The target is a cysteine hydrolase.

Target sequence: MKEALLVIDVQKIYTESDSNLFCVGNDKTIENINKLIDNFTKRNELIIMVRHMHKKDGSDLGRMFDFAGESEDFNFKEDSNEVKYAENLKRPKNVIEITKNRYSAFKNTDLDRILKKHKVKKVVICGFMTNFCCESTAREAHDMDYFVDFIIDATGCPDLPSLTQNQIKKVVSETLANGWAVILTTDEYIKQKRGEACH

Starting nanobody, numbered sequentially along the chain: QVQLQESGGGLVQAGGSLRLSCAASGITISRFYLAWYRQTPGKQRERIAIIRFSGTEHYVDSVKGRFTISRDDAKNTMYLQMNSLIPEDTAVYYCNLLRVFFSPTRSFWGRGTQVTVSS

Here is the predicted structure of the unmutated complex.
């Protein structure tokens, strides 16, 4: 089965300690993402790097930052430091890059067309944030008839007011596992592929 | 209806300490990241400290090691402990509540409290 790794939004907004979306544990999350990148590179399978970005004038926001109709400002501006890839993210040569302006990496992008062109049947999801762009992309991929592997320890998110990152991951993984995706750790995914590579 | 009230400012000698407080009413601070800003005349407000839901803190270099932000969600109050003050710390200090993620990036501001550090 042909697979693509979707490396979702591994950007400085999640890794820099002064950032409003700083994710505790992001260095370990990116270490796991880099293991997946190495695995896909070694197997010569498709890697797609995704970045979230908005135009400076906010003309592409839609309801992003505005679901209550009260937006005063927004993040991910196209020329900001926060939209750059994280410093410790591996970036193989000749990867496919996609820029998005919604939660799902499919919305208003070439992602589906690219996956179809390469005859991809399964997407493997990692990146930021577990319960936002990663989850939205997983749910849409399922609804577009892709198989989905969701690599839970290769995702990350900040706490919500009353829920820790671990609690968020538990809810996301249990919900997705019961209708949308296969939930794996990084090591479980890699071990699975070593068994499949016996040919 | 939402009010943030800073207190604890004033005149202090260099090397001294102050503790700023910010009491919130009409809003629950536990749902926000909390920040302190300062402003000197003729300059833009500068965010000097932030504390997040998990208690993760960040400080600008000019105050790191001297200032400590904290939150007491039960008292609906945030604090800034300011130690080893220098004349360059003279400014109006503002508390700030930030709603983050992809909700409206709306801020709530206090009215400010003057801190003056004499040499």

All structures and effects on binding described here come from computational prediction rather than measurement.

## Variant 1: positions 53, 56 and 102

What happens when the binder takes F53K and T56V in CDR2, with F102W in CDR3? Predicted affinity is far lower, and the starting sequence remains the parent.

The variant has no reliable pose, so only the old contacts offer clues. Binder F53 lies against target D159, L160 and P161, while T56 grazes V24. Binder F102 nestles among target M64, F65, F76, Y103, M129 and F132. Lysine removes a flat hydrophobic face and tryptophan may crowd a pocket, but their effects cannot be separated.

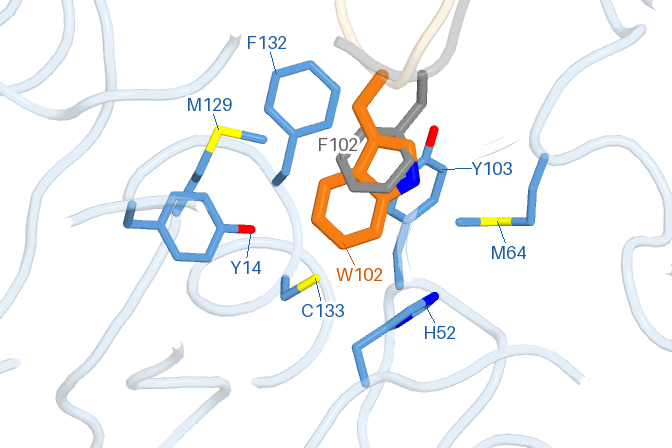
F102W near target M64, Y103, M129 and F132, with the old side chain gray, the new one orange and target residues blue. Only one of the repeated predictions is pictured each time, with dashes for its possible hydrogen bonds; the description keeps to bonds found in a majority of the models.

## Variant 2: positions 50, 98 and 106

How does the binder fare with I50Y in CDR2, plus L98F and R106K in CDR3? It comes out far behind in the prediction.

No dependable pose emerges. In the parent, I50 and L98 only brush target N20, and aromatic rings may need more room than these positions offer. Binder R106 forms a salt bridge with target E70, and lysine keeps the charge with less reach.

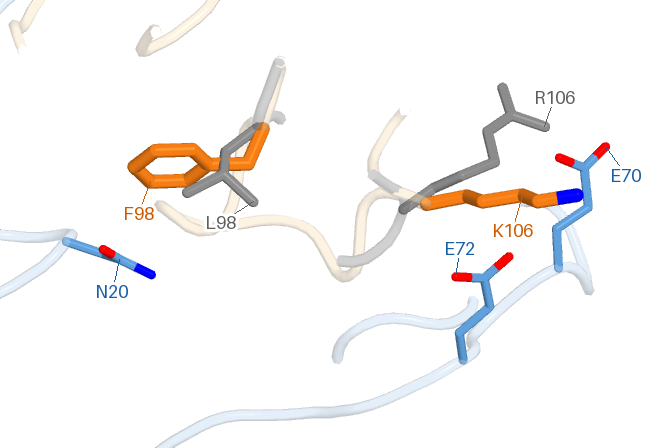
R106K and L98F laid onto the parent's pose, near target N20, E70 and E72.

## Variant 3: positions 50, 98 and 100

What if the changes stay aliphatic, with I50A, L98I and V100L? Predicted binding is greatly reduced.

The complex cannot be modelled with confidence. Of the three original residues, only V100 rests firmly on target N20. Such modest contacts do not explain the loss, though I50 and L98 may help support the binder's own loops.

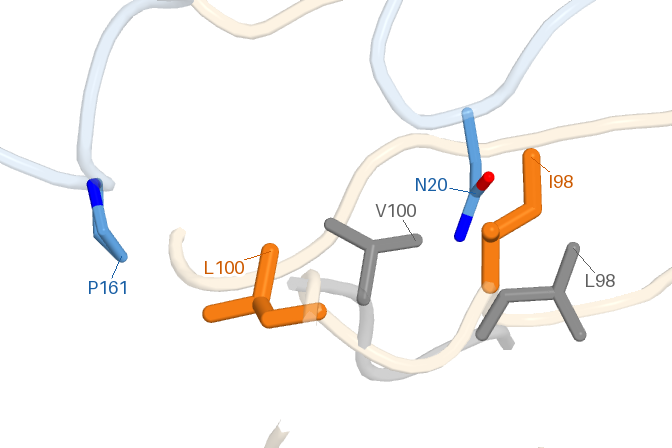
V100L and L98I with target N20 and P161.

## Variant 4: positions 52, 53 and 106

Where do R52Y and F53Y in CDR2, combined with R106Q, leave the binder? They are expected to reduce affinity sharply.

The pose is uncertain. In the parent, R52 hydrogen-bonds to the backbone of target S17 and S19 and lies against F22. Tyrosine cannot reproduce arginine's fan of hydrogen-bond donors, and glutamine at 106 cannot form the salt bridge to target E70. Either loss could matter.

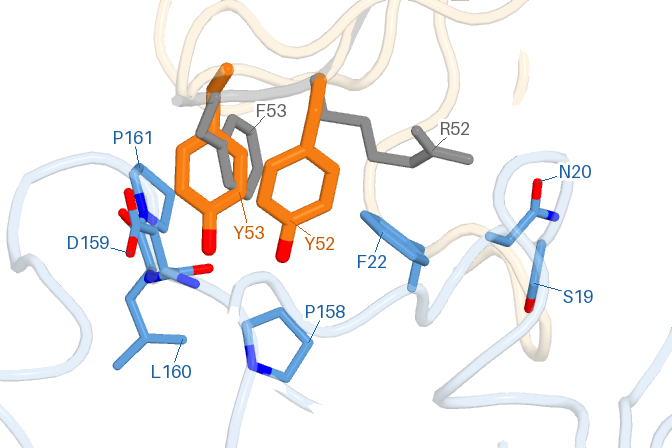
F53Y and R52Y laid onto the parent's pose, near target S19, F22, L160 and P161.

## Variant 5: position 54

What does S54Q in CDR2 do by itself? Predicted affinity is higher, and this variant becomes the parent sequence.

Serine scarcely reaches target D159. Glutamine settles against D159 and T164 and hydrogen-bonds to the backbone of P161. Its extra length and polar tip probably suit this target loop because they reach a backbone group that serine cannot.

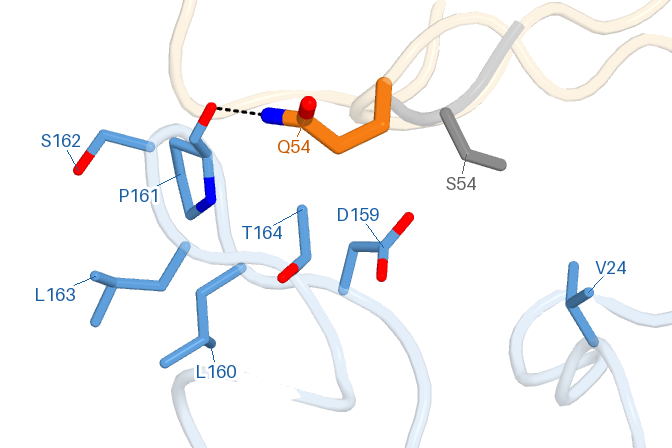
S54Q beside target D159, P161 and T164.

## Variant 6: position 53

What about F53Y on its own? Predicted binding is essentially unchanged, so the parent stays.

Both rings lie against target D159, L160 and P161, and the added hydroxyl finds no partner on the target. Elsewhere, binder V100 and P104 gain contacts with target N20 and F65. The tolerance for tyrosine suggests that variant 4 suffered mainly from its other mutations.

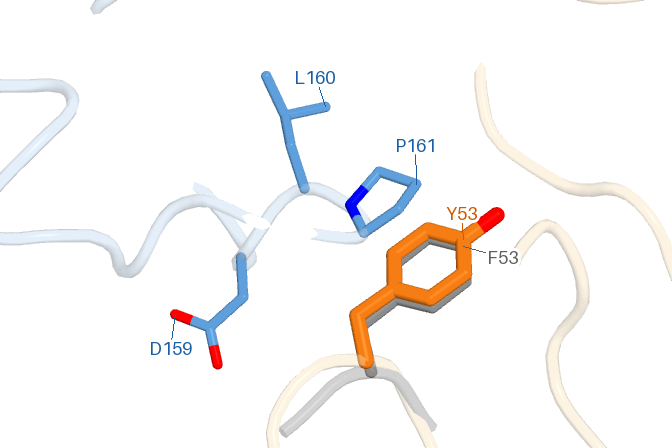
F53Y against target D159, L160 and P161.

## Variant 7: positions 53, 101 and 102

How does F53D fare alongside F101Y and F102W in CDR3? The variant falls far behind in the prediction.

There is no trustworthy pose. Aspartate replaces a ring with a negative charge near target D159, which may repel it. Binder F101, which contacts target L21, M129, F132, P158 and L160, gains a hydroxyl in hydrophobic surroundings. F102W is shared with variant 1, making it a suspect without proving the case.

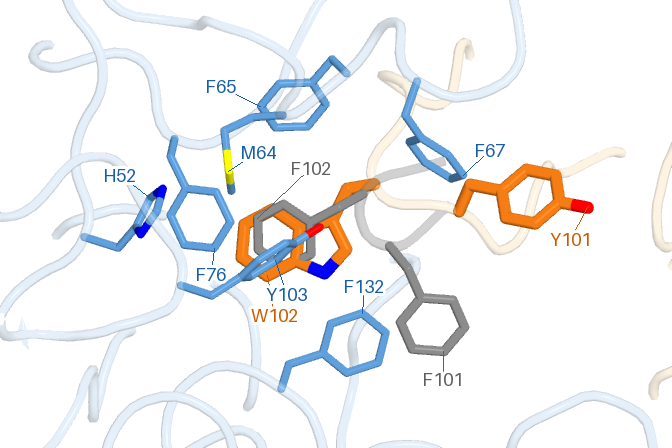
F102W and F101Y near target M64, F65, F67 and F132.

## Variant 8: positions 101, 103 and 104

What follows from rewriting CDR3 with F101N, S103V and P104R? Predicted binding is improved, and all three mutations enter the parent sequence.

Binder N101 holds no lasting contact, giving up those of the phenylalanine. However, where S103 only skimmed target F65 and F67, V103 meets H54 and M64 and pairs its backbone with N75. Binder P104 touched target F67, A68 and E70. R104 now stretches across M64, F65, F67, A68 and S71, hydrogen-bonding to the backbone of F65, G69 and E70.

The loop appears to reseat, with binder F102 now also reaching target H52 and C133. Removing proline may permit this, and valine favors the extended shape used in backbone pairing. Some contacts with target D18 and N20 are lost, and no single mutation can be credited for the net gain.

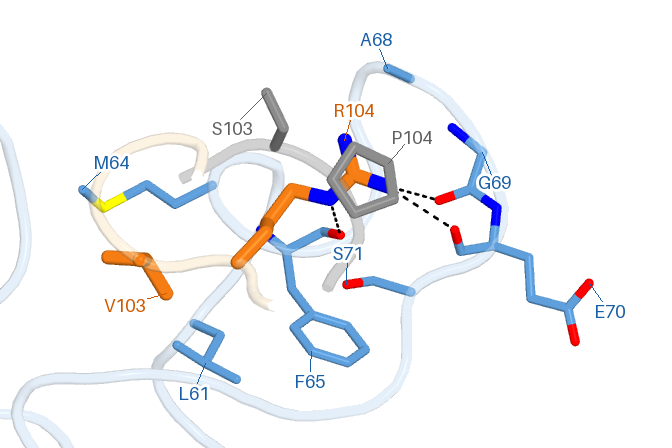
P104R and S103V, with the old binder laid onto the new pose, near target M64, F65, A68 and E70.

## Variant 9: positions 58, 102 and 107

What is the effect of H58T in CDR2, with F102Y and S107D in CDR3? Predicted affinity is lower, and the parent is retained.

Binder Y102 keeps the pocket contacts, adds target L21 and hydrogen-bonds to Y14. Meanwhile, T58 loses histidine's hydrogen bond to target S17. Binder D107 loses the backbone hydrogen bond to target E72 and brings a like charge near it, although R106 gains a salt bridge there. The losses, or the cost of burying a hydroxyl, may outweigh the new bonds.

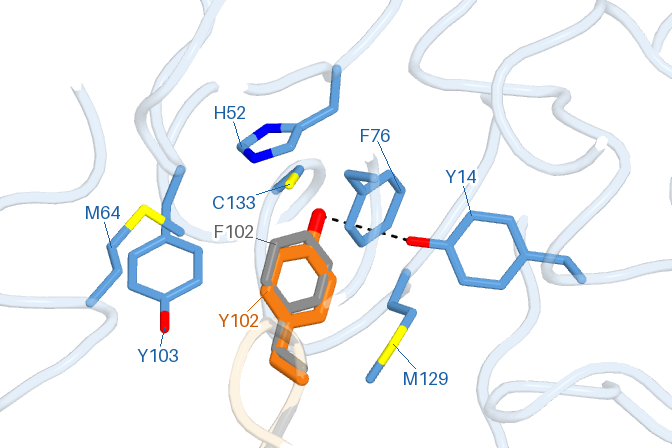
F102Y among target Y14, H52, M64, F76 and M129.

## Variant 10: position 107

Does S107H alone make a difference? Predicted binding stays about level, and serine is kept.

Both residues hydrogen-bond to target E72 through their own backbone. That bond needs no particular side chain, which probably explains why histidine is tolerated, although it did not survive in the aspartate variant.

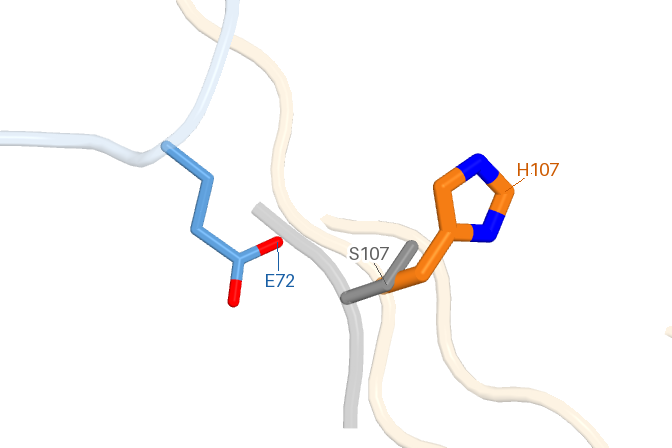
S107H beside target E72.

## Variant 11: positions 52, 53 and 107

What comes of R52F and F53W, together with S107T? The combination is expected to reduce affinity greatly.

Binder F52 touches target F22 and V24 but cannot make arginine's hydrogen bonds to S17 and S19. Binder H58 also loses its bond to S17. W53 keeps target L160 and P161 but lets go of D159, while T107 preserves the bond to E72. A few contacts appear elsewhere, yet they seem a poor exchange for the polar network around S17.

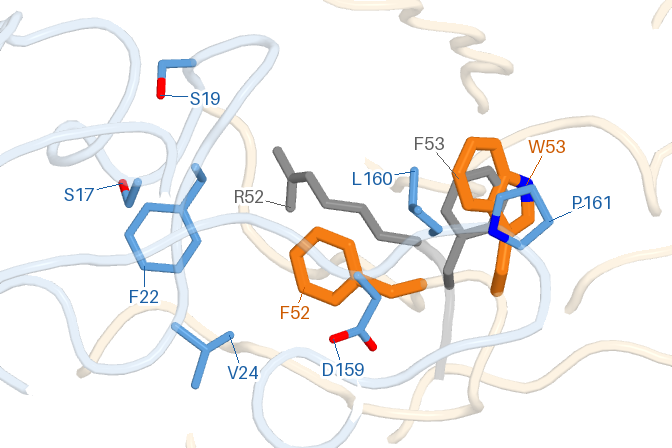
F53W and R52F near target S17, S19, F22, L160 and P161.

## Variant 12: positions 33, 52 and 105

How does the binder respond to Y33S in CDR1, R52P in CDR2 and T105I in CDR3? Predicted affinity is much lower.

No convincing pose is found. Proline removes R52's hydrogen-bond donors and may distort CDR2. In the parent, Y33 lightly touches target N20 and P158, and T105 hydrogen-bonds along S71, E72 and D73, mostly through its backbone. Losing R52 fits variants 4 and 11, though the other mutations may contribute.

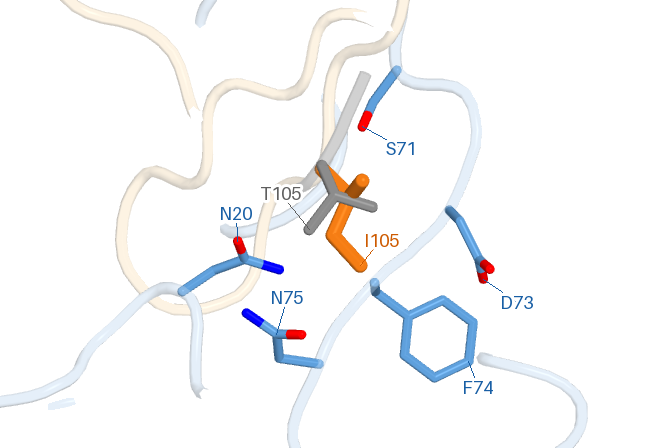
T105I near target S71, D73, F74 and N75.

## Variant 13: position 31

What does R31I in CDR1 change? Predicted affinity holds roughly steady, so the mutation is not carried forward.

Arginine and isoleucine both rest on target P161, suggesting that this contact uses hydrocarbon surface and does not need a charge. Binder N101 gains a contact with target F67, while R104 loses one with M64.

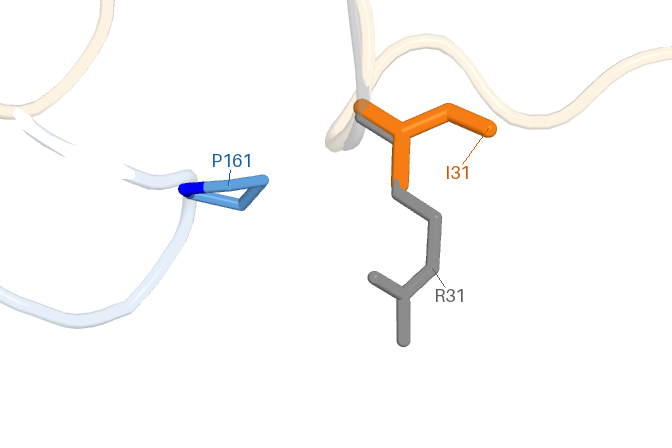
R31I beside target P161.

## Variant 14: positions 56, 100 and 106

What happens with T56S, V100L and R106K together? The variant comes out about even with the parent, which stays in place.

Binder S56 loosens the contact with target V24. L100 covers target N20 and L21 as valine does, and K106 lies against E72 as arginine does. Binder Y33 and R47 regain hydrogen bonds to N20. This result points toward positions 50 and 98 as the trouble in variants 2 and 3, although the parent has changed since then.

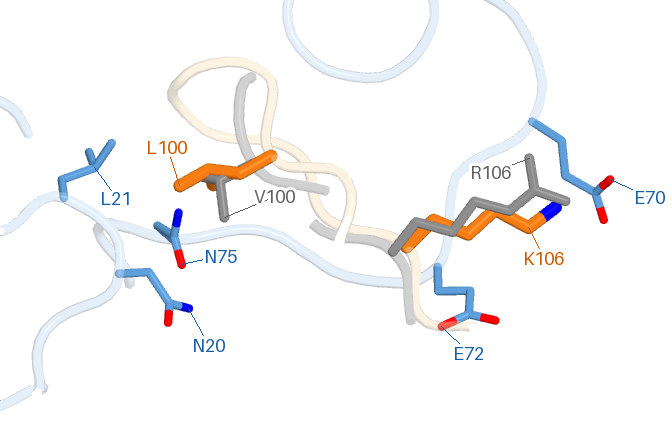
V100L and R106K near target N20, L21, E70 and E72.

## Variant 15: positions 52, 98 and 102

Where do R52S, L98F and F102L take the design? Predicted binding drops steeply.

The variant lacks a credible pose. Serine is probably too short to bridge target S17 and S19 as R52 does. Leucine stays hydrophobic but would fill less of the pocket lined by target M64, F76, Y103, M129 and F132. L98F adds bulk near target N20, as in variant 2.

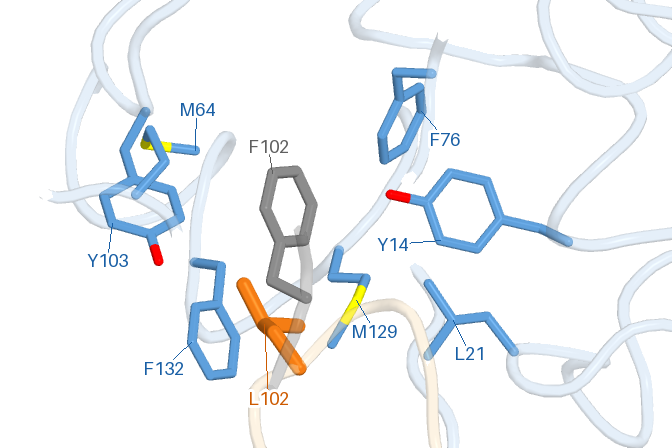
F102L among target M64, F76, Y103, M129 and F132.

## Variant 16: positions 56, 104 and 105

What is the result of T56N in CDR2, with R104A and T105L in CDR3? This set is expected to enhance affinity, and it becomes the parent sequence.

Binder A104 retains only the contact with target F65, giving up arginine's hydrogen bonds. L105 keeps the backbone pairing with target E72 and D73 and, despite losing threonine's other hydrogen bonds, lays its side chain over D73, F74 and N75. N56 only grazes target F22 and V24, while binder Y33 regains its hold on N20.

Leucine's added nonpolar surface is a plausible source of the gain, but it is not tested alone. The many bonds made by R104 appear dispensable in this setting.

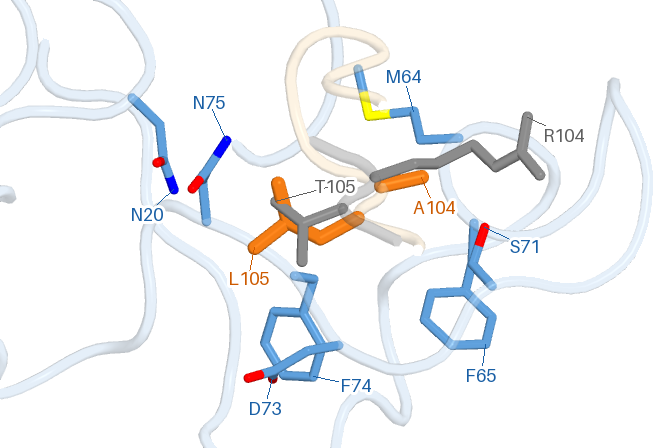
R104A and T105L near target F65, D73, F74 and N75.

## Variant 17: positions 52, 102 and 106

How do R52L, F102S and R106E play out? The variant lands far behind in the prediction and is set aside.

No pose can be trusted, but each mutation threatens a parent contact. Leucine cannot donate side-chain hydrogen bonds to target S17 and S19, and serine would leave the F102 pocket largely empty. Glutamate puts a negative charge where R106 forms a salt bridge with target E72.

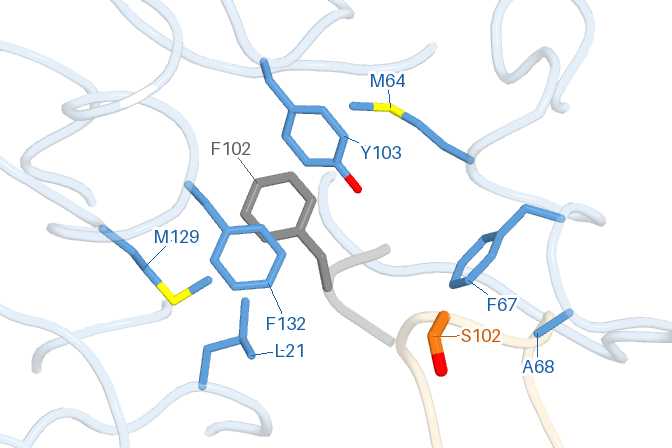
F102S laid onto the parent's pose, among target L21, M64, Y103, M129 and F132.

## What the predictions favor

Variant 16 is the best design overall, with a confidently modelled interface and far higher predicted affinity than the start. It carries S54Q, T56N, F101N, S103V, P104A and T105L.

Final sequence: QVQLQESGGGLVQAGGSLRLSCAASGITISRFYLAWYRQTPGKQRERIAIIRFQGNEHYVDSVKGRFTISRDDAKNTMYLQMNSLIPEDTAVYYCNLLRVNFVALRSFWGRGTQVTVSS

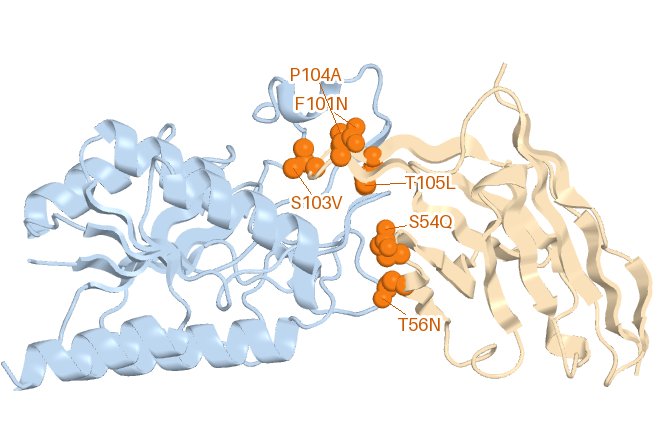
The final complex, with the target pale blue, the binder pale orange and side chains that differ from the start as orange spheres.

In CDR3, the predictions favor phenylalanine at binder position 102, filling the largely hydrophobic pocket around target M64, F76, M129 and F132. They favor nonpolar residues at 103 and 105, with the binder backbone paired to target E72, D73 and N75. Position 104 can be small, 101 need not be aromatic, and a positive residue at 106 suits target E72.

In CDR2, they favor arginine at 52 and histidine at 58 to hydrogen-bond with the target's S17 loop, supported by binder Y33 on target N20 and R47 on D18. Position 53 suits phenylalanine or tyrosine against target L160 and P161. Glutamine at 54 provides the only predicted gain traced to a single mutation.

The predictions argue against replacing binder R52 or F102, altering I50 or L98, putting a charge at 53, or placing acidic residues near target E72. Each of these is tested only in combination, so the warnings rest on patterns and chemistry rather than isolated effects.